Biochemist: How does the starting antibody Fv sit on its target, bacterial large ribosomal subunit protein uL22?

Target: METVSKAIIKYVRISPRKARLVADMVRGMEVFTAVQILRNTNKKGARIVEKAILSAAANARNKESNLDVDNLIISKIFVDVGPTKVWKRFRAGTMGRVFRFRRHHAHLSVFLSKT

Starting design: VH: QVQLVQSGAEVKKPGSSVKVSCKASGGNINLFGISWVRQAPGQGLEWMGWILPILDLENYAQKFQGRVIITADESSNTAYMELNSLKSEDTAVYYCAKMGPVVKFSPDDDDNDALDIWGQGTMVTVSS VL: DIVLTQTPLSLPVSLGDQASISCRSSQSVLDSNGDNNLHWYLQKPGQSPKLLIYKASNRYSGVPDRFSGSGSGTDFTLKISRVEAEDLGVYFCSQYDDDDEYTFGAGTKLELK

Computed backbone of the complex, before any changes:
């Protein structure tokens, strides 16, 4: 399979585990089928994965204006943890422990390919 | 080459509200975020908040929490900043500024959080 | 709550001088990728700010090579090797912190003696 386009959405505020569950639902599907499934899935992650797929499809259309993007295959879809500051805010913990307070952002990547 | 064009200057009375628009051209606002920054006469830059339209996500500086509402209209490619309960201290130039990409199409695309493109600014004067 | 402290607040120069502006952060701006997320802007009189340097040392497109940025962690410097009339104005450092907020230094006014 030849990759036609990609989209990476930064700053996704959903746990990587929850996002990966939705990503796993659509891996290997055609864009049309995947978008229909995601639109009928009542999960916050489904809206974000749908938007990532549509962004990658729009990118594919920009590269090849006559391409039937609905028949492209979701050949790769994965979630990474985005960068964090080396120093994190500390707050007082119980029993003299220091809790590290972190904010995590997920990055969602989608690749569309021709069969 | 994204460009940001803001609405015109406004004169307001204390207690009223203002809504400033920021129209993007040369790029889709779903691909990046918009920050709002103000500058009172003779003063420095003060960040107010941002919106990431594709994620339907906003964040506000604590000072403005509860008084500022930042929105985006994808169909018009326009962001808005509404500041309520205006005081004379709110007299300032209000800027919108483009954040780095929220949606990337290549790992090699520039990936930073700098405010790289700024609107021309909107003077808001609050006086009785 | 990151505070950016710029020094000096005013920097009188003659054209052709080298200029150096400091920005000190109350907390490190280094992220887990090894990037220093500290940026520099120039605001000329009557204009919007314009990005000069991003991630401590990278010149933005169209910025002359007489501008250079350096530093890491908490201490950052913007240098202008030979000041030109078009470089006059107010320089701001800025960062984006873990609370997803931007902060700005108070500014350094570069002006003729």
């Amino acid at each position: 399979m030849e990759t036609v386009s990609k989209a990476i959405i930064k700053y996704v505020r959903i746990s990587p585990r929850k996002a990966r569950l939705v990503a796993d639902m659509v891996r290997g599907m055609e864009v049309f089928t995947a978008v229909q499934i995601l639109r009928n899935t009542n999960k916050k992650g489904a809206r974000i994965v749908e938007k990532a797929i549509l962004s990658a499809a729009a990118n594919a259309r920009n590269k090849e204006s006559n391409l039937d993007v609905d028949n492209l295959i979701i050949s790769k879809i994965f979630v990474d943890v985005g960068p964090t500051k080396v120093w994190k805010r500390f707050r007082a913990g119980t029993m003299g422990r220091v809790f590290r307070f972190r904010r995590h952002h997920a990055h969602l990547s989608v690749f569309l390919s021709k069969t | 080459q994204v460009q940001l064009v803001q609405s015109g200057a406004e004169v307001k009375k204390p207690g009223s509200s203002v809504k400033v628009s920021c129209k993007a051209s040369g790029g889709n606002i779903n691909l990046f975020g918009i920050s709002w920054v103000r500058q009172a006469p003779g003063q420095g830059l003060e960040w107010m908040g941002w919106i990431l339209p594709i994620l339907d996500l906003e964040n506000y500086a604590q000072k403005f929490q509860g008084r500022v509402i930042i929105t985006a209209d994808e169909s018009s490619n326009t962001a808005y900043m509404e500041l309520n309960s205006l005081k004379s201290e709110d007299t300032a130039v209000y800027y919108c500024a483009k954040m780095g990409p929220v949606v990337k199409f290549s790992p090699d695309d520039d990936d930073n959080d700098a405010l790289d493109i700024w609107g021309q600014g909107t003077m808001v004067t609050v006086s009785s | 709550d990151i505070v950016l402290t710029q020094t000096p607040l005013s920097l009188p120069v003659s054209l052709g001088d080298q200029a150096s502006i400091s920005c000190r952060s109350s907390q490190s701006v280094l992220d887990s990728n090894g990037d220093n997320n500290l940026h520099w802007y120039l605001q000329k009189p009557g204009q919007s700010p314009k990005l000069l340097i991003y991630k401590a040392s990278n010149r933005y497109s169209g910025v002359p090579d007489r501008f250079s940025g350096s530093g890491s962690g908490t201490d950052f410097t913007l240098k202008i090797s030979r000041v030109e009339a078009e470089d006059l104005g107010v320089y701001f450092c800025s960062q984006y912190d873990d609370d997803d907020e931007y902060t700005f230094g108070a500014g350094t006014k570069l002006e003729l003696k």

Structural biologist: The heavy chain (HC) lies along target residues 7 to 13 and a neighbouring helix, while the light chain (LC) mainly meets residues 83 to 88. Numbering is sequential along each chain, and residues without HC or LC are the target's. All structures and binding changes here are computed, not measured.

Biochemist: Are HC F105S and D111Y, in CDR-H3, a good or bad idea for binding?

Structural biologist: A bad idea; predicted binding drops sharply. Originally, HC Phe105 rests against Ala7, Ser55 and Asn59, and HC Asp111 forms a salt bridge with Lys10. Losing the ring or the charge could matter, but the mutant cannot be placed reliably.

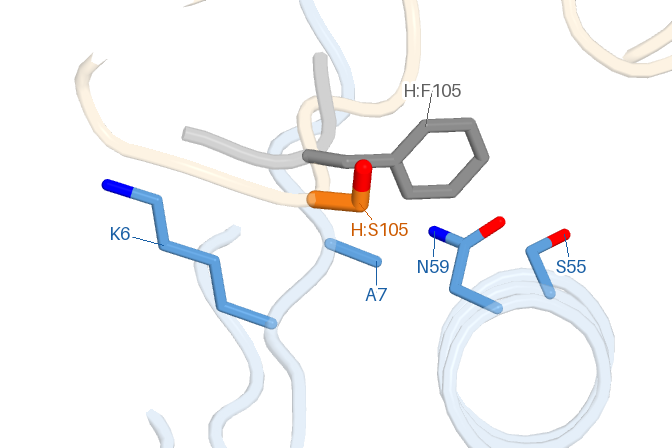
HC F105S near Lys6, Ala7, Ser55 and Asn59, with the old side chain gray, the new orange and target residues blue. The close-ups each come from a single predicted structure, whose polar contacts are dashed; the text follows the consensus of the predictions, so the two can differ.

Biochemist: Stronger or weaker with HC L57Q and N112H plus LC D100E?

Structural biologist: Stronger, as modelled, making this the current lead. In CDR-H2, HC Gln57 keeps leucine's contact with Arg13 and adds hydrogen bonds to the Tyr11 and Arg13 backbones. In CDR-L3, the longer LC Glu100 retains Arg13 and His105 and reaches Arg103. HC His112 in CDR-H3 only grazes Lys10 and Tyr11. No mutation earns the credit alone.

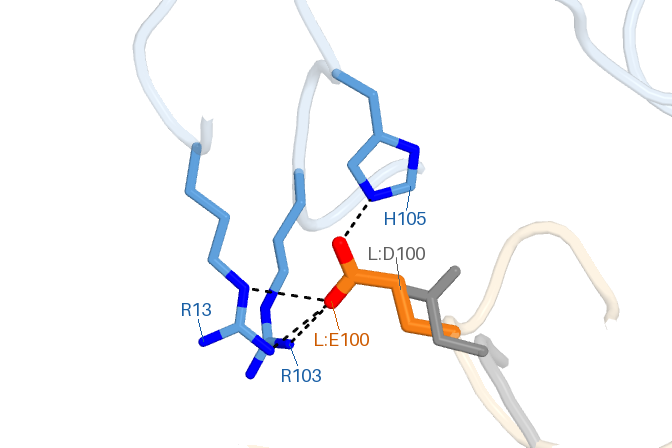
LC D100E with Arg13, Arg103 and His105.

Biochemist: After HC N59D and V103Y with LC D98E, does it bind more or less avidly?

Structural biologist: Far less avidly, the prediction says. HC Asp59 in CDR-H2 gains salt bridges to Arg13 and Arg103, and HC Tyr103 in CDR-H3 meets Ile9. But LC Glu98 in CDR-L3 leaves Thr84 and Lys85 for His105, and HC Leu52 and HC Leu55 lose Tyr11. Those losses may outweigh the new charge pairs.

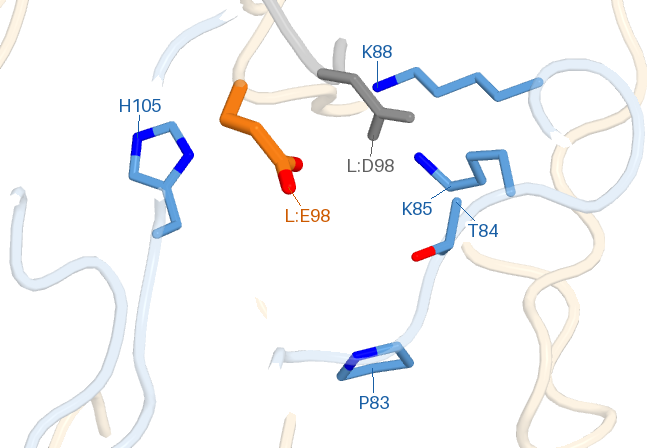
LC D98E with Thr84, Lys85, Lys88 and His105.

Biochemist: Up, down or flat after HC L52I, L55N and F105G?

Structural biologist: Predicted binding is far down. In the current lead's CDR-H2, HC Leu52 touches Tyr11, and HC Leu55 nestles among Ile9, Tyr11, Val12 and Ile48. Polar asparagine probably suits that hydrophobic patch poorly, and glycine removes the HC Phe105 ring, but there is no dependable mutant structure to check.

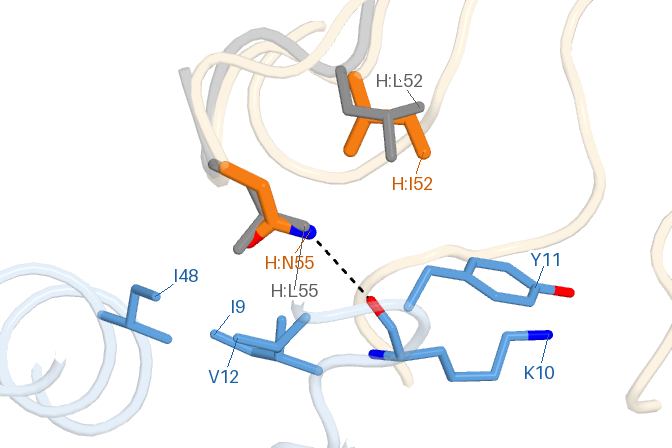
HC L55N and L52I with Ile9, Tyr11, Val12 and Ile48.

Biochemist: Is the LC L30V, N33H and D98R mutant more or less avid than the current lead?

Structural biologist: Less avid, by prediction. In CDR-L1, LC Val30 loses leucine's packing and backbone hydrogen bond with Val86, while LC His33 stays against Pro83. LC Arg98 touches Lys85 and Trp87 but forfeits the Lys85 salt bridge, and positive charge is probably unwelcome on this basic stretch.

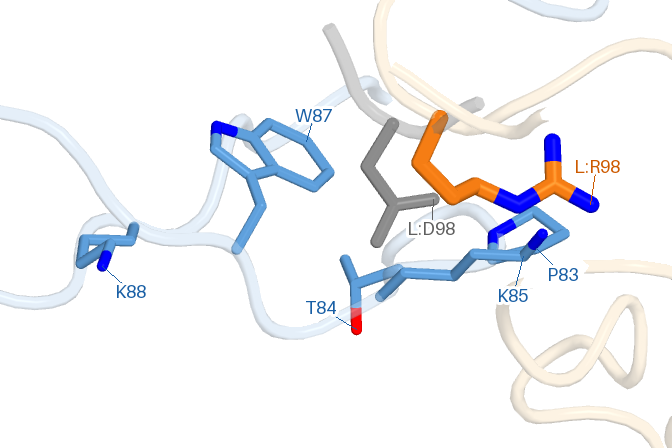
LC D98R with Thr84, Lys85, Trp87 and Lys88.

Biochemist: HC F105Q with LC Q95N: good idea or bad?

Structural biologist: Bad; computed binding falls steeply. HC Gln105 hydrogen-bonds to Ser55 and Asn59 but lacks phenylalanine's contact with Ala7, suggesting that polar bonds cannot replace the ring. LC position 95, in CDR-L3, only brushes Lys85 either way.

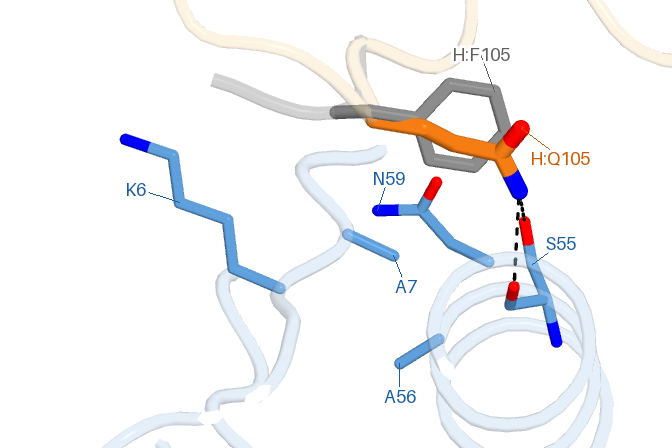
HC F105Q with Ala7, Ser55 and Asn59.

Biochemist: Which word fits LC N33D plus Y96L, stronger or weaker?

Structural biologist: Neither; predicted binding is about equal, so the current lead stays. LC Asp33 still touches Pro83. LC Leu96 in CDR-L3 keeps the hydrogen bond to Lys85, which comes from its backbone and so may not need tyrosine.

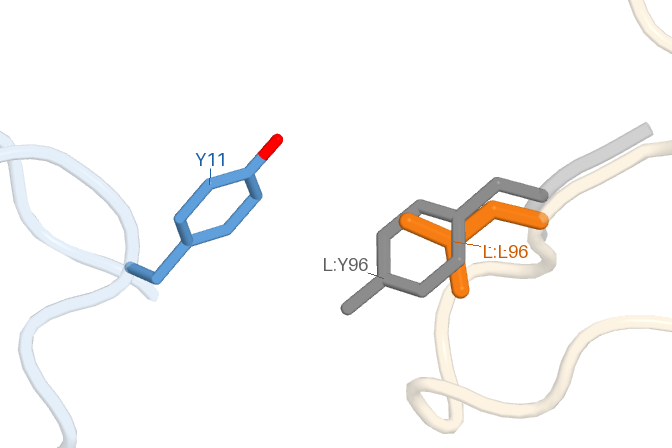
LC Y96L with Tyr11.

Biochemist: Does it bind more or less avidly after HC F105L and D111E?

Structural biologist: Much less avidly, it seems from the model. HC Leu105 keeps Ala7 and Asn59 but loses Ser55, and HC Glu111 loses the Lys10 salt bridge. Both mutations conserve general chemistry, so shape and length probably matter at one or both sites.

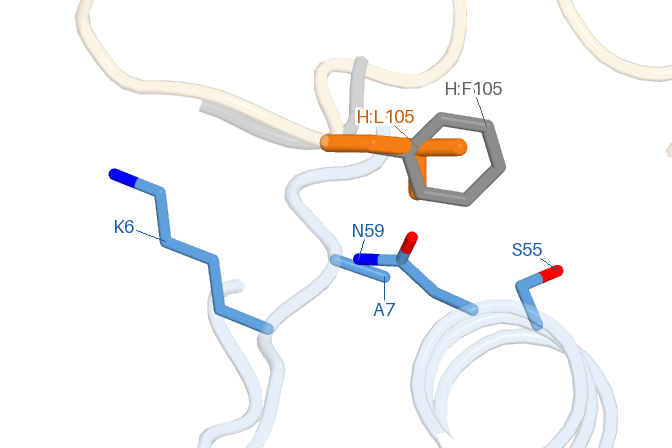
HC F105L with Ala7, Ser55 and Asn59.

Biochemist: HC K104Y with LC S32N: up, down or flat?

Structural biologist: Down, in the prediction. HC Tyr104 in CDR-H3 keeps the Ile8 backbone bond and the Lys10 contact, adding packing against Ile8. LC Asn32 in CDR-L1 preserves serine's hydrogen bonds to Thr84. The contacts don't explain the decline.

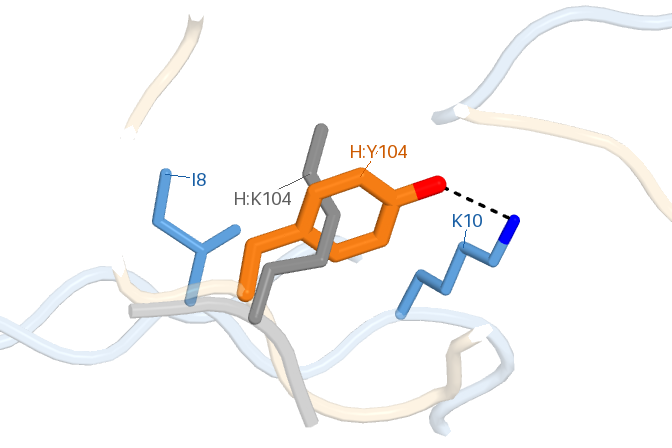
HC K104Y with Ile8 and Lys10.

Biochemist: How avidly does the HC P107D and LC Y96F mutant bind beside the current lead?

Structural biologist: More avidly, as computed, and both mutations carry forward. In CDR-H3, HC Asp107 trades proline's contact with Ile8 for a salt bridge to Lys6. LC Phe96 loses the backbone bond to Lys85 but settles against Tyr11. Charge pairing, aromatic packing or both could be responsible.

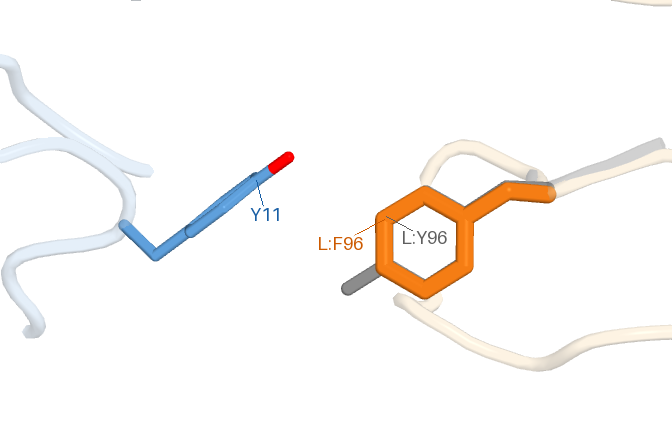
LC Y96F with Tyr11.

Biochemist: Are the reversions HC Q57L and LC E100D a good or bad idea?

Structural biologist: Neither, really; predicted binding holds steady, and the current lead is kept. HC Leu57 loses the bonds to the target backbone and LC Asp100 loses His105, but both still contact Arg13. Those hydrogen bonds appear dispensable in this background.

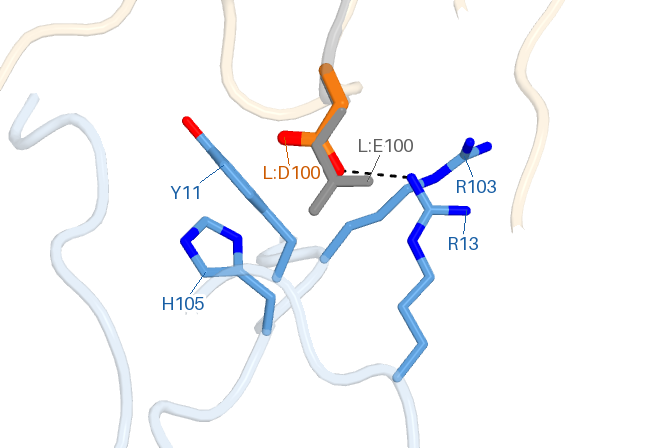
LC E100D with Arg13, Arg103 and His105.

Biochemist: Stronger or weaker with LC S28G and L30F, in CDR-L1?

Structural biologist: Weaker in the model, and the binder shifts. LC Gly28 bonds to Phe90 instead of Trp87, and the LC Phe30 backbone pairs with Lys88 instead of Val86. LC Ser32 loses Thr84. The loop seems to slide into a less favorable alignment.

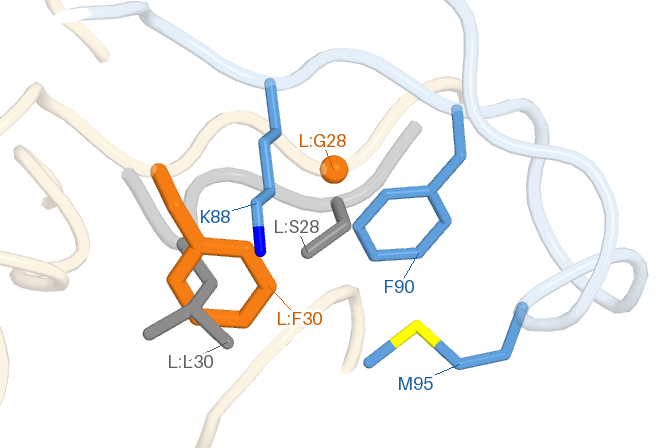
LC L30F and S28G with Lys88, Phe90 and Met95, the old binder laid onto the new pose.

Biochemist: After HC K104L and F105W, is binding more or less avid?

Structural biologist: More avid, by prediction, so this becomes the current lead. HC Trp105 keeps Ala7 and Asn59, extends to Ala58 and Asn62, and hydrogen-bonds to Ser55. HC Leu104 loses Lys10 but retains the Ile8 backbone bond. Tryptophan's larger ring and NH donor plausibly suit this helix, though neither mutation appears alone.

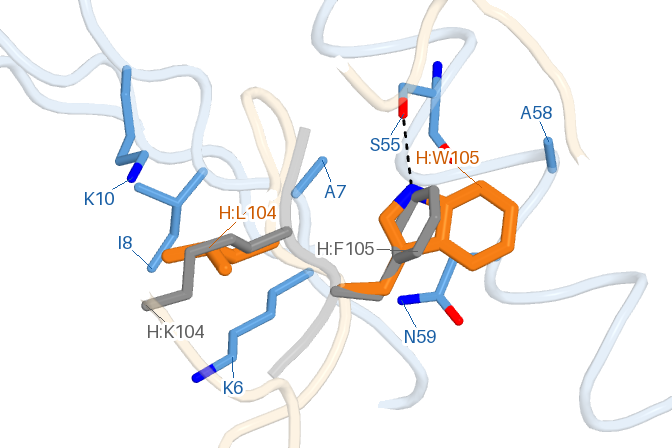
HC F105W and K104L with Ala7, Ile8, Ser55, Ala58 and Asn59.

Biochemist: Up, down or flat for HC I54D with LC L30D?

Structural biologist: Far down, as predicted, with no trustworthy placement for the mutant. HC Ile54 in CDR-H2 lies against Ile9 and Lys51, and LC Leu30 pairs with the Val86 backbone. Putting charges beside those nonpolar groups may be costly, even on a basic target.

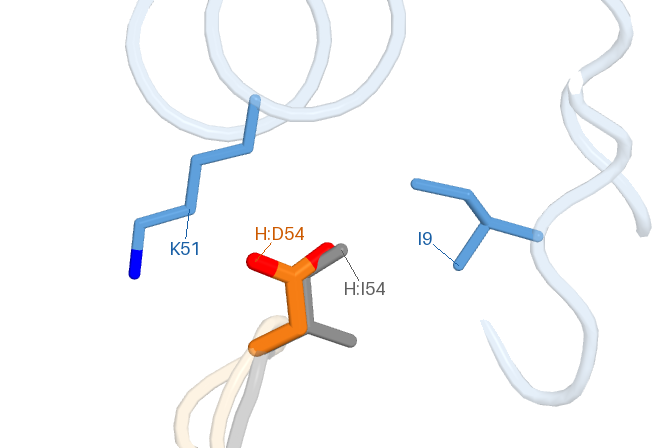
HC I54D with Ile9 and Lys51, the mutant laid onto the earlier design's pose.

Biochemist: Which design is best overall?

Structural biologist: The one with HC L57Q, K104L, F105W, P107D and N112H, plus LC Y96F and D100E. It is predicted to bind far better than the start, with a confidently modelled interface.

Final design: VH: QVQLVQSGAEVKKPGSSVKVSCKASGGNINLFGISWVRQAPGQGLEWMGWILPILDQENYAQKFQGRVIITADESSNTAYMELNSLKSEDTAVYYCAKMGPVVLWSDDDDDHDALDIWGQGTMVTVSS VL: DIVLTQTPLSLPVSLGDQASISCRSSQSVLDSNGDNNLHWYLQKPGQSPKLLIYKASNRYSGVPDRFSGSGSGTDFTLKISRVEAEDLGVYFCSQFDDDEEYTFGAGTKLELK

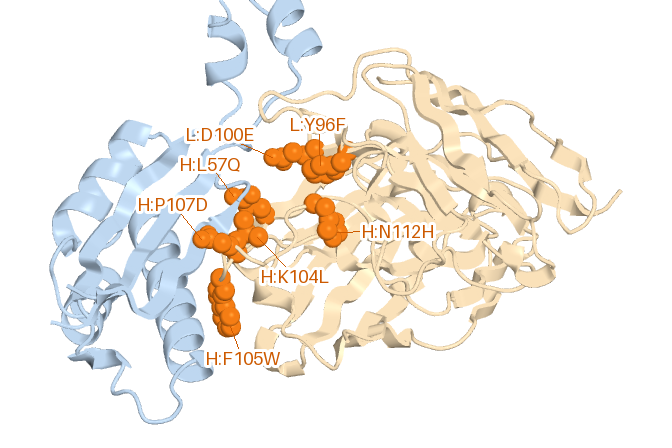
The final complex, target pale blue and binder pale orange, with side chains that differ from the start as orange spheres.

Biochemist: What does this target want from a binder?

Structural biologist: The predictions favor backbone pairing at two sites: HC Val102 and HC Leu104 with Lys10 and Ile8, and LC Leu30 and LC Ser32 with Val86 and Thr84. They favor a large aromatic at HC 105, hydrophobic side chains at HC 52, 54 and 55 and LC 96 around Ile9 and Tyr11, and acids at HC 107 and 111 and LC 98 to 100, facing basic residues.

Since mutations come in groups, individual preferences are inferred. Still, the predictions argue against shrinking HC 105, making the CDR-H2 hydrophobic patch polar, disturbing CDR-L1's alignment, or replacing HC Asp111 or LC Asp98, even with glutamate.